# Reading a nanobody interface through its mutations

The target is a TfoX N-terminal domain-containing protein from Burkholderiaceae.

Target sequence: MATRRPDPFIEHLLELMGPLAARIGPVTAKRMFGGHGLFYDGLMFALVSGGTCYLKADDATRGKFEAEGSEPFRYQSAKREVTMRHYLSLPPAALESPAAMTPWAKLAVEAALRLGNAG

Starting nanobody, numbered sequentially rather than by an antibody scheme: EVQLVESGGGLVQPGGSLTLSCAASGFTLGNSLNAWYRQAPGKKRELVAGIFSRGFTFYADSVKGRFTISRDNAKNSVYLQMNSLRAEDTAVYYCAAYGPGFSTDGEKQYWGQGTLVTVSS

Predicted structure:
Amino acid sequence: MATRRPDPFIEHLLELMGPLAARIGPVTAKRMFGGHGLFYDGLMFALVSGGTCYLKADDATRGKFEAEGSEPFRYQSAKREVTMRHYLSLPPAALESPAAMTPWAKLAVEAALRLGNAG
Amino acid sequence: EVQLVESGGGLVQPGGSLTLSCAASGFTLGNSLNAWYRQAPGKKRELVAGIFSRGFTFYADSVKGRFTISRDNAKNSVYLQMNSLRAEDTAVYYCAAYGPGFSTDGEKQYWGQGTLVTVSS
């Protein structure tokens, strides 16, 4: 992986997630097909594509995201549009401060833990 | 070779206790998230407890106050102390951790083979 300068949006997200990272472990960003994945301690809890952050969500948390107008991440594959139902767009208010981001980042980490990365 | 090996499962009466152990070889547990999951017959696998690299822990609501996760970095092992066991805790318990390797969905998560816990009178 070769990077010259991190995407300013990714840098901003990492800053907003700093208070949670200080308690549980570093947040890292890694390039993935079409964007970036965000990880706490190797646990992927978010993806970033097209200037939008999507947080991991499951049945226990989806309603909270939907109440804020969050939409699932969708992308065009070679064959069809794919909807990733476990990644919902970050509520815009979360971008206002680390304090606003922290509850949403916690929900994403908890959902990611419940879902796990099926190997 | 990366391996996680669970032990400590068995048959126990309601209200009893067990300690599960998970020993890792081929990588260092303390550098990443380690977790215990369980799967009861006919049910989806569910998270039980996790411990982050900085030592913070979290628990599923169903086990809070009864189960304690811990890690001994010197022994490269993670533990689950299970107290006040109930019939609904009957399941195969799996140790999971992130380790060396990378998949298209992120870092590789490794799993043990599981250890059976049966809570029955």

Every structure and binding outcome described here is a computational prediction, not a measurement.

## 1. Ser32 to Tyr and Phe52 to Tyr

The binder's Ser32, in CDR1, only grazes target Asp41, while Phe52, in CDR2, rests against target Ile24, Asp41, Val109 and Leu113. Is binding weaker or stronger with tyrosine at both positions?

Much weaker, the prediction says. The variant has no reliable placement on the target, and this pairing alone cannot tell us which mutation is responsible.

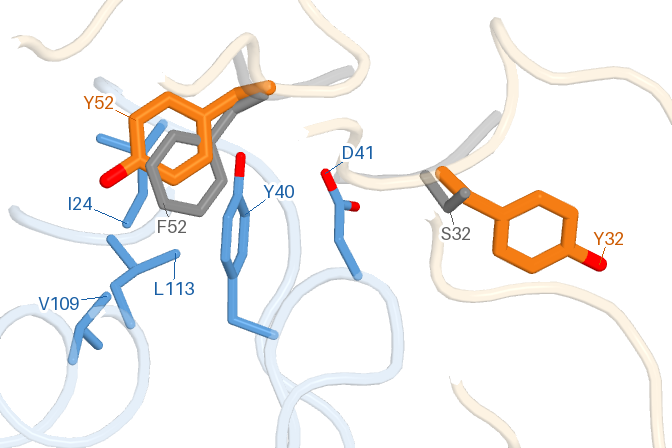
Phe52 to Tyr and Ser32 to Tyr near target Ile24, Asp41 and Leu113, with old side chains in gray, new ones in orange and target residues in blue. Dashes in these pictures mark polar contacts in a single prediction; the discussion ignores those that don't recur across predictions.

## 2. Phe52 to Tyr

Should Phe52 to Tyr go forward on its own, adding just a hydroxyl to the ring that meets target Ile24, Val109 and Leu113?

No; it is predicted to undermine binding, and the pose is again uncertain. A hydroxyl may be costly to bury against such greasy residues. The loss is milder than with the pair, suggesting that Tyr32 adds a penalty there.

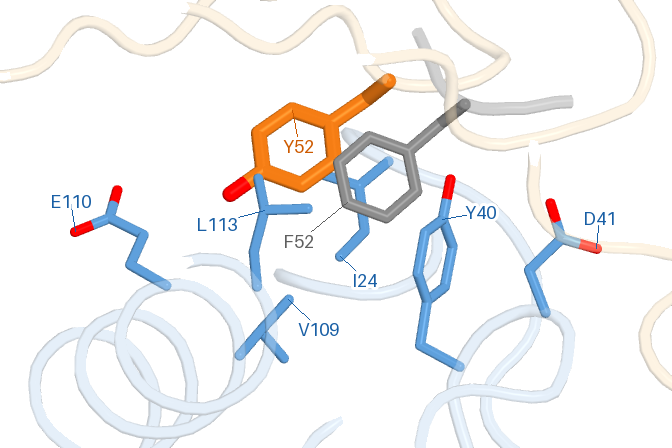
Phe52 to Tyr among target Ile24, Asp41, Val109 and Leu113.

## 3. Arg54 to Ile

Arg54, in the binder's CDR2, lies against target Ile24 and Gly25. How does a mutation to isoleucine rate?

Neutral, most likely, so the starting design remains the running best. In the model, Ile54 keeps the Ile24 contact but not Gly25, and binder Phe102 leaves target Lys30. Arginine's charge seems dispensable in this design.

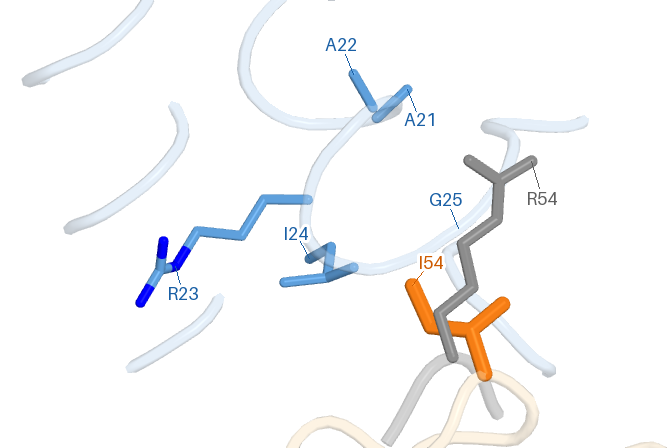
Arg54 to Ile beside the target stretch from Ala21 to Gly25.

## 4. Phe56 to Arg

The binder's Phe56, also in CDR2, leans on Arg23 and Ile24 in a target helix. Does arginine here weaken or strengthen the association?

It is predicted to do neither, and is not kept. Arg56 touches the same residues, although it brings a positive charge close to target Arg23. Its long aliphatic stem may stand in for the ring.

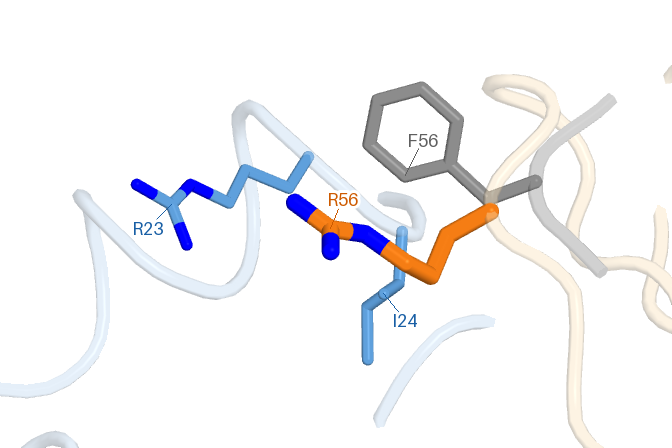
Phe56 to Arg next to target Arg23 and Ile24.

## 5. Glu107 to Ala

Glu107, in the binder's CDR3, sits against Gly42 in a target loop. Does binding rise when it is trimmed to alanine?

No, predicted binding stays flat, and the running best is unchanged. Ala107 still meets Gly42 and makes a backbone hydrogen bond to target Asn117. The carboxylate apparently contributes little.

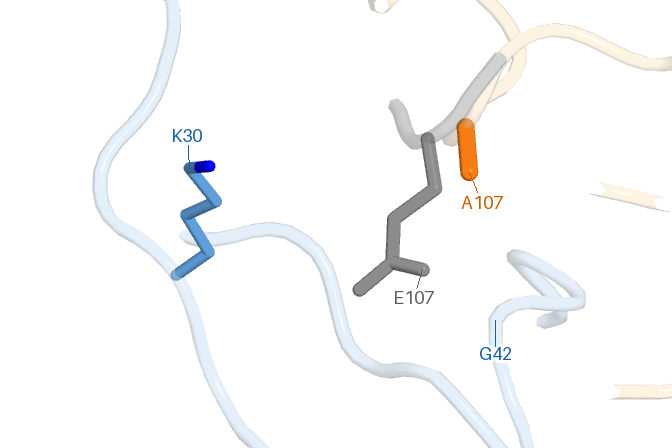
Glu107 to Ala with target Lys30 and Gly42.

## 6. Phe56 to Trp and Tyr98 to Ser

Binder Phe56 contacts target Arg23 and Ile24, and Tyr98 in CDR3 covers target Leu43. Is the binder weaker or stronger with tryptophan at 56 and serine at 98?

Far weaker in the prediction, with no dependable pose. Serine probably gives up hydrophobic contact with Leu43, and tryptophan could crowd the target helix, but the two effects cannot be separated.

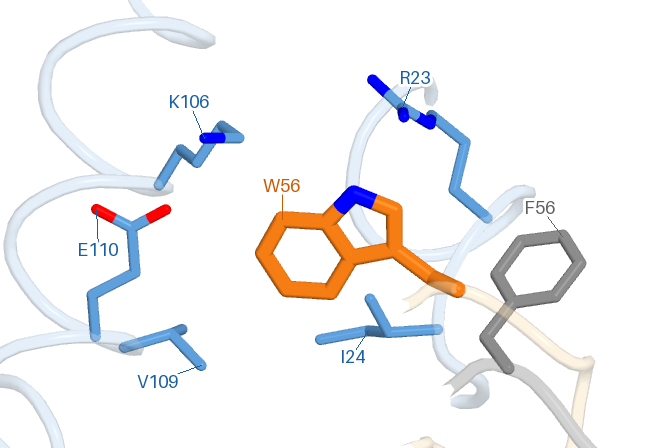
Phe56 to Trp with target Arg23, Ile24, Lys106, Val109 and Glu110.

## 7. Lys108 to Phe

Lys108, in the binder's CDR3, has no lasting contact with the target. Does a mutation to phenylalanine belong in an affinity-maturation round?

Yes; it is expected to boost binding, and this variant becomes the running best. Phe108 only brushes target Leu113 and Asn117, while binder Ser53 gains a backbone-to-backbone hydrogen bond with target Ile24. A ring may suit the surroundings of Leu113 better than a charge does, though such light contact hardly explains the gain by itself.

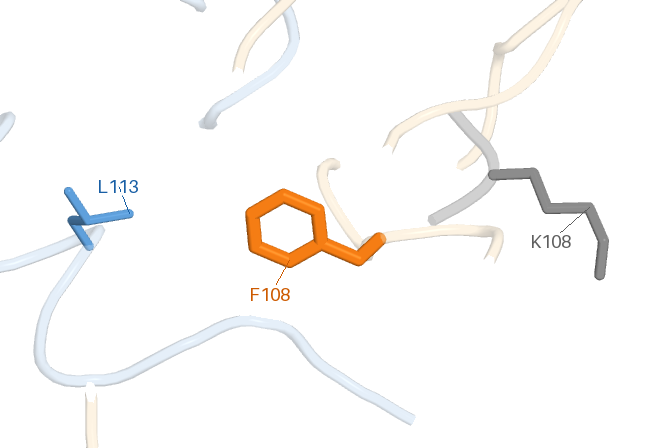
Lys108 to Phe near target Leu113, with the old binder overlaid on the new pose.

## 8. Leu33 to Ala and Phe58 to Leu

Binder Leu33, in CDR1, touches target Leu43 and Leu113 and hydrogen-bonds to Asp41 through its backbone. Phe58, in CDR2, lies along target Glu110, Leu113 and Arg114. Does shrinking them to alanine and leucine weaken or strengthen the association?

It strengthens it, by the prediction, and both mutations join Phe108 in the running best. Ala33 retains only the backbone bond, Leu58 keeps Glu110 and Leu113, and binder Phe108 now settles onto Leu113. Smaller side chains may let the surfaces fit more comfortably, but neither mutation can be credited alone.

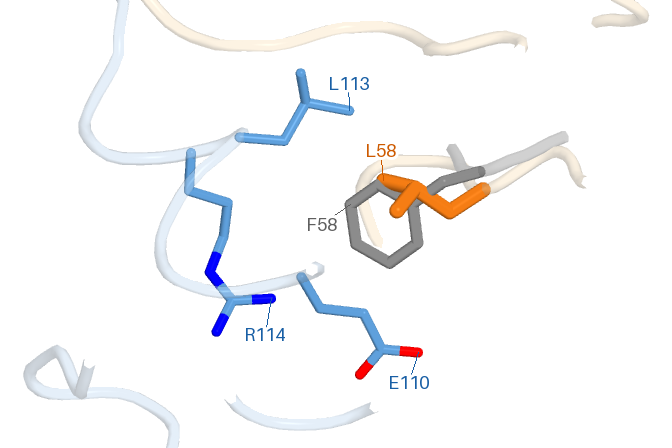
Phe58 to Leu against target Glu110, Leu113 and Arg114.

## 9. Ser32 to Lys and Ser53 to His

Binder Ser32 skims target Asp41. Ser53, in CDR2, hydrogen-bonds to that aspartate through both side chain and backbone, and pairs with the backbone of target Ile24. Does binding rise with lysine at 32 and histidine at 53?

No, predicted binding falls sharply, and no convincing complex forms. A lysine near an aspartate sounds attractive, but these larger residues may disrupt the close hydrogen bonding that serine allows.

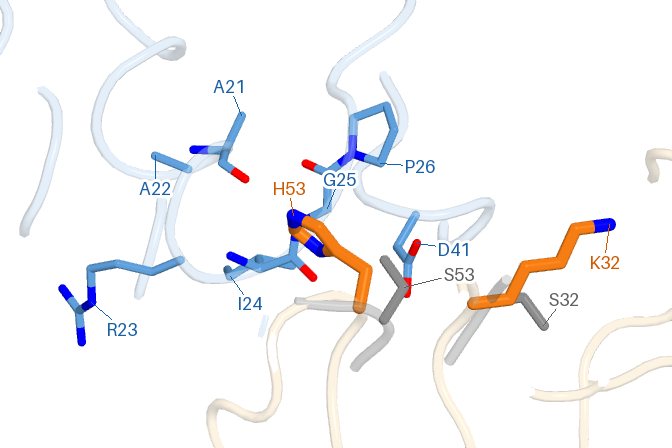
Ser53 to His and Ser32 to Lys near target Ile24, Gly25 and Asp41, with the variant overlaid on the earlier design's pose.

## 10. Ser32 to Met and Arg54 to Trp

While binder Ser32 has only its light touch on target Asp41, Arg54 now lies across target Ala22, Ile24, Gly25 and Pro26, hydrogen-bonding to the backbones of Ala21 and Ile24. Is binding weaker or stronger with methionine at 32 and tryptophan at 54?

Much weaker, as computed, and the pose is unresolved. Tryptophan may be too rigid to follow arginine's path, or methionine too large for position 32.

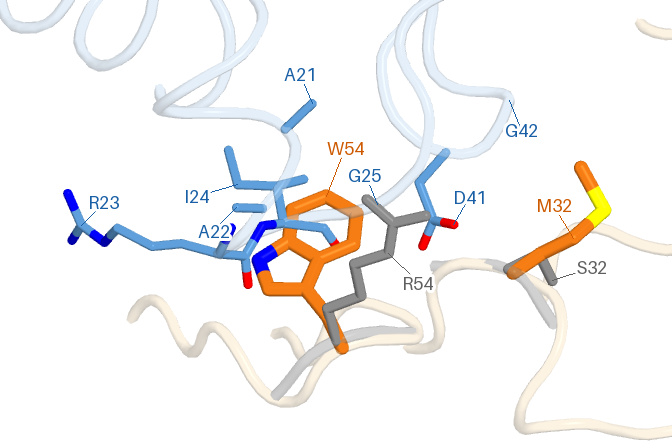
Arg54 to Trp and Ser32 to Met, overlaid on the earlier design's pose, with target Ala21 through Gly25 and Asp41.

## 11. Phe52 to Asn

In the running best, Phe52 nestles among target Ile24, Asp41, Leu43, Val109 and Leu113. Should asparagine take its place?

No; it is predicted to damage binding severely, leaving no trustworthy pose. A short polar amide probably cannot fill this largely hydrophobic site. Together with the tyrosine result, this suggests that polarity is unwelcome here.

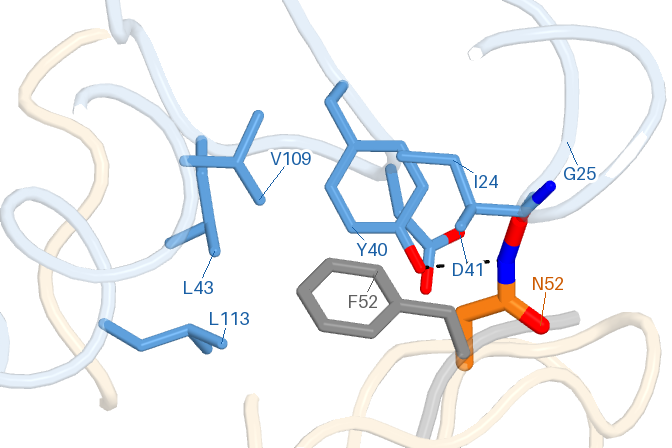
Phe52 to Asn amid target Ile24, Asp41, Leu43, Val109 and Leu113.

## 12. Ser53 to Arg and Thr104 to Gly

Binder Ser53 hydrogen-bonds to target Ile24 and Asp41, whereas Thr104, in CDR3, just reaches target Met32, Phe39 and Met44. How do arginine at 53 and glycine at 104 rate?

Very harmful to binding, the model suggests. Arg53 forms a salt bridge with Asp41 and touches target Pro26, but the Ile24 backbone bond disappears and binder Arg54 loses Pro26. The salt bridge may not repay the disturbed fit, and Gly104 could also loosen CDR3.

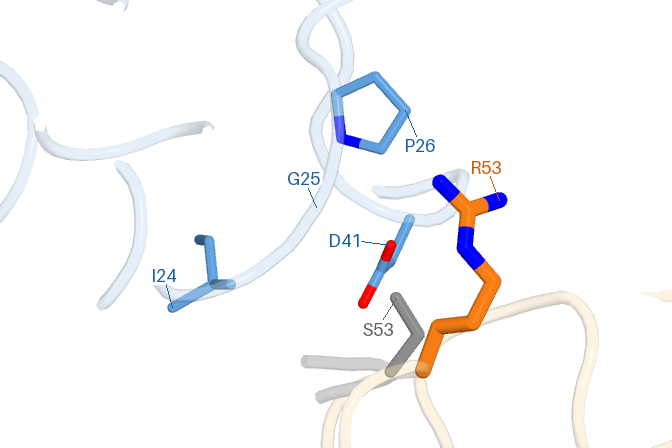
Ser53 to Arg with target Ile24, Gly25, Pro26 and Asp41.

## 13. Arg54 to Gly

Binder Arg54 runs along the target from Ala21 to Pro26. Does removing its side chain weaken or strengthen the association?

It greatly weakens the predicted association. Gly54 keeps only the backbone bond to target Ile24, though binder Phe102 regains target Lys30. Since isoleucine is tolerated in the starting design, lost packing and extra backbone flexibility are likelier causes than lost charge.

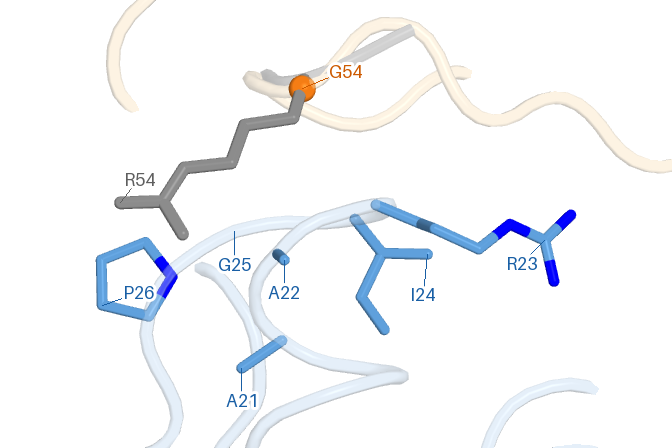
Arg54 to Gly along target Ala21 through Pro26.

## 14. Ala33 to Lys

Binder Ala33 holds target Asp41 through a backbone hydrogen bond. Does binding rise with lysine here?

No, it drops steeply in the prediction, and the binder cannot be placed with confidence. Leucine and alanine both fit at this position, so the trouble is probably a charge pushed toward target Leu43 and Leu113.

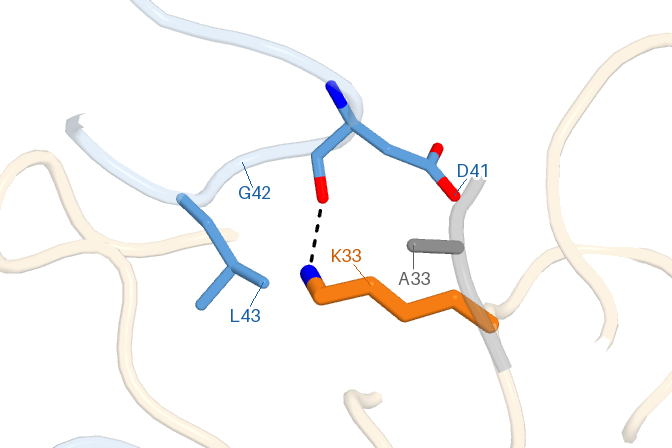
Ala33 to Lys beside target Asp41, Gly42 and Leu43.

## 15. Gly106 to Asp and Glu107 to His

In the binder's CDR3, Gly106 lightly touches target Leu43 and Met44, and Glu107 no longer has a steady partner. Is binding weaker or stronger with aspartate at 106 and histidine at 107?

Stronger, as predicted, and both mutations enter the running best. Asp106 makes no consistent contact, and His107 only grazes target Asn117. Binder Tyr98 trades target Gly42 for Leu113, while binder Phe108 and Trp111 lose their packing on Leu113 and Asn117, respectively. These contacts do not clearly explain the improvement.

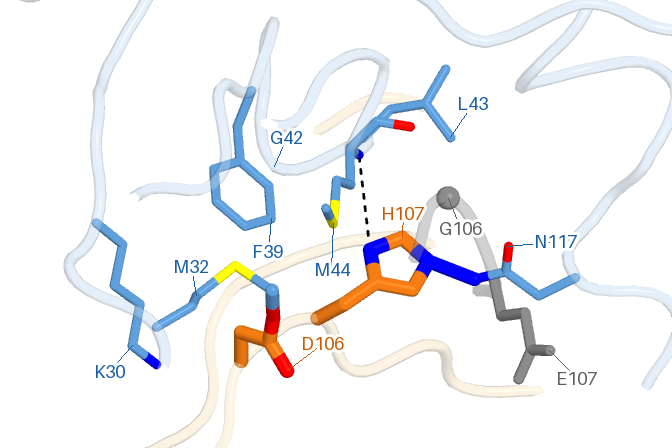
Gly106 to Asp and Glu107 to His with target Gly42, Leu43, Met44 and Asn117, the old binder overlaid on the new pose.

## 16. Phe52 to Asn and Leu58 to Asn

Binder Phe52 occupies the hydrophobic site around target Ile24 and Leu113, and Leu58 rests on target Glu110 and Leu113. Should asparagine be adopted at both?

No; predicted binding suffers badly, with no settled pose. Asn52 is already very damaging alone, so this variant says little about Asn58.

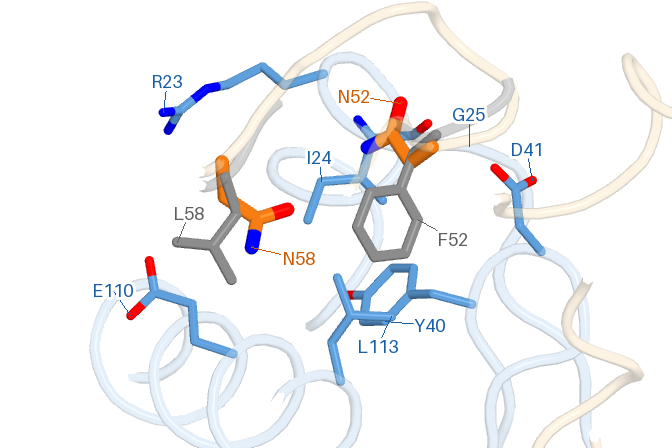
Phe52 to Asn and Leu58 to Asn, overlaid on the earlier design's pose, near target Ile24, Asp41, Glu110 and Leu113.

## 17. Phe52 to Leu and Gly55 to Tyr

Binder Phe52 bridges target Ile24, Leu43, Val109 and Leu113, while Gly55, in the same loop, scarcely reaches target Arg23. How do leucine at 52 and tyrosine at 55 rate?

Most likely very harmful, and the computed pose is unreliable. Leucine is greasy but may not fill the space of a flat ring. Alternatively, the CDR2 turn may depend on glycine's flexibility.

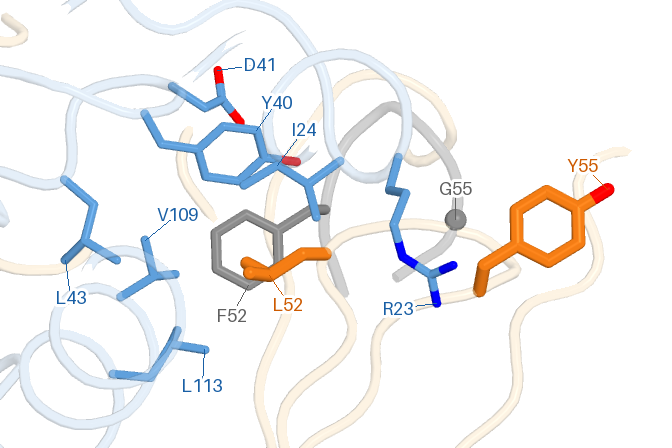
Phe52 to Leu and Gly55 to Tyr with target Arg23, Ile24, Leu43, Val109 and Leu113.

## 18. Tyr98 to Met

Binder Tyr98 now presses on target Leu43 and Leu113. Does binding rise with methionine instead?

No, predicted binding falls, so tyrosine stays. Met98 touches target Gly42 and Leu43 but loses Leu113, and the pose shifts. Binder Arg45 and Phe56 gain backbone hydrogen bonds to target Asn117 and Arg23, and binder Phe102 meets target Phe39. These apparently fail to make up for the broad aromatic ring.

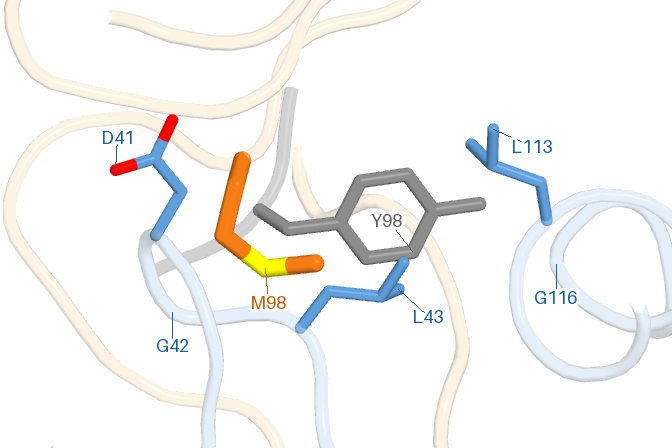
Tyr98 to Met near target Gly42, Leu43 and Leu113.

## What this target wants from a binder

The best design overall is variant 15, which carries Leu33 to Ala, Phe58 to Leu, Gly106 to Asp, Glu107 to His and Lys108 to Phe. It is predicted to bind far better than the starting nanobody, with a confidently modelled interface.

Final sequence: EVQLVESGGGLVQPGGSLTLSCAASGFTLGNSANAWYRQAPGKKRELVAGIFSRGFTLYADSVKGRFTISRDNAKNSVYLQMNSLRAEDTAVYYCAAYGPGFSTDDHFQYWGQGTLVTVSS

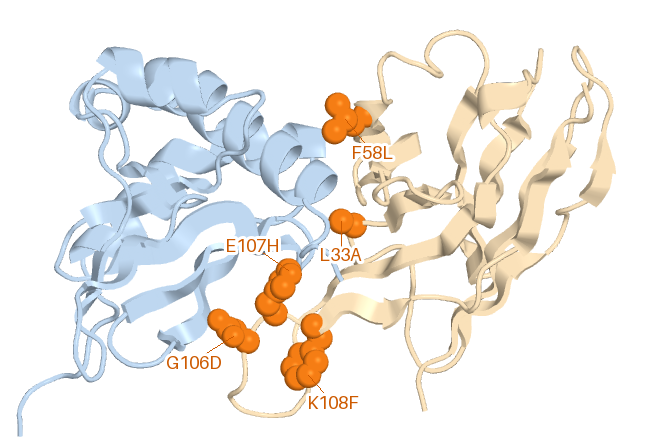
The whole final complex, with the target in pale blue, the binder in pale orange and side chains that differ from the start as orange spheres.

The predictions favor a hydrophobic center, with binder Phe52 against target Ile24, Leu43, Val109 and Leu113, and an aromatic Tyr98 over Leu43 and Leu113. Binder Leu58 and framework Leu47 also cover Leu113, while framework Tyr37 hydrogen-bonds to its backbone and Gln109 to that of target Gly116.

Around target Asp41, they favor small binder residues: Ser32, a nonpolar Ala33 and a hydrogen-bonding Ser53, although the serines are only ever changed alongside other positions. Binder position 54 appears to need a side chain that can lie along target Ile24, as arginine does. Position 56 accepts phenylalanine or arginine. At the edge of the interface, the binder's Phe108 and its Asp106 and His107 pair are favored despite little direct contact.

The predictions argue against polar groups at binder position 52, lysine at 33, glycine at 54, loss of the ring at 98 and, less certainly, bulk at 32 or 53. Every variant that adds a positive charge near target Asp41 fares much worse, so close fit seems to matter more there than charge pairing.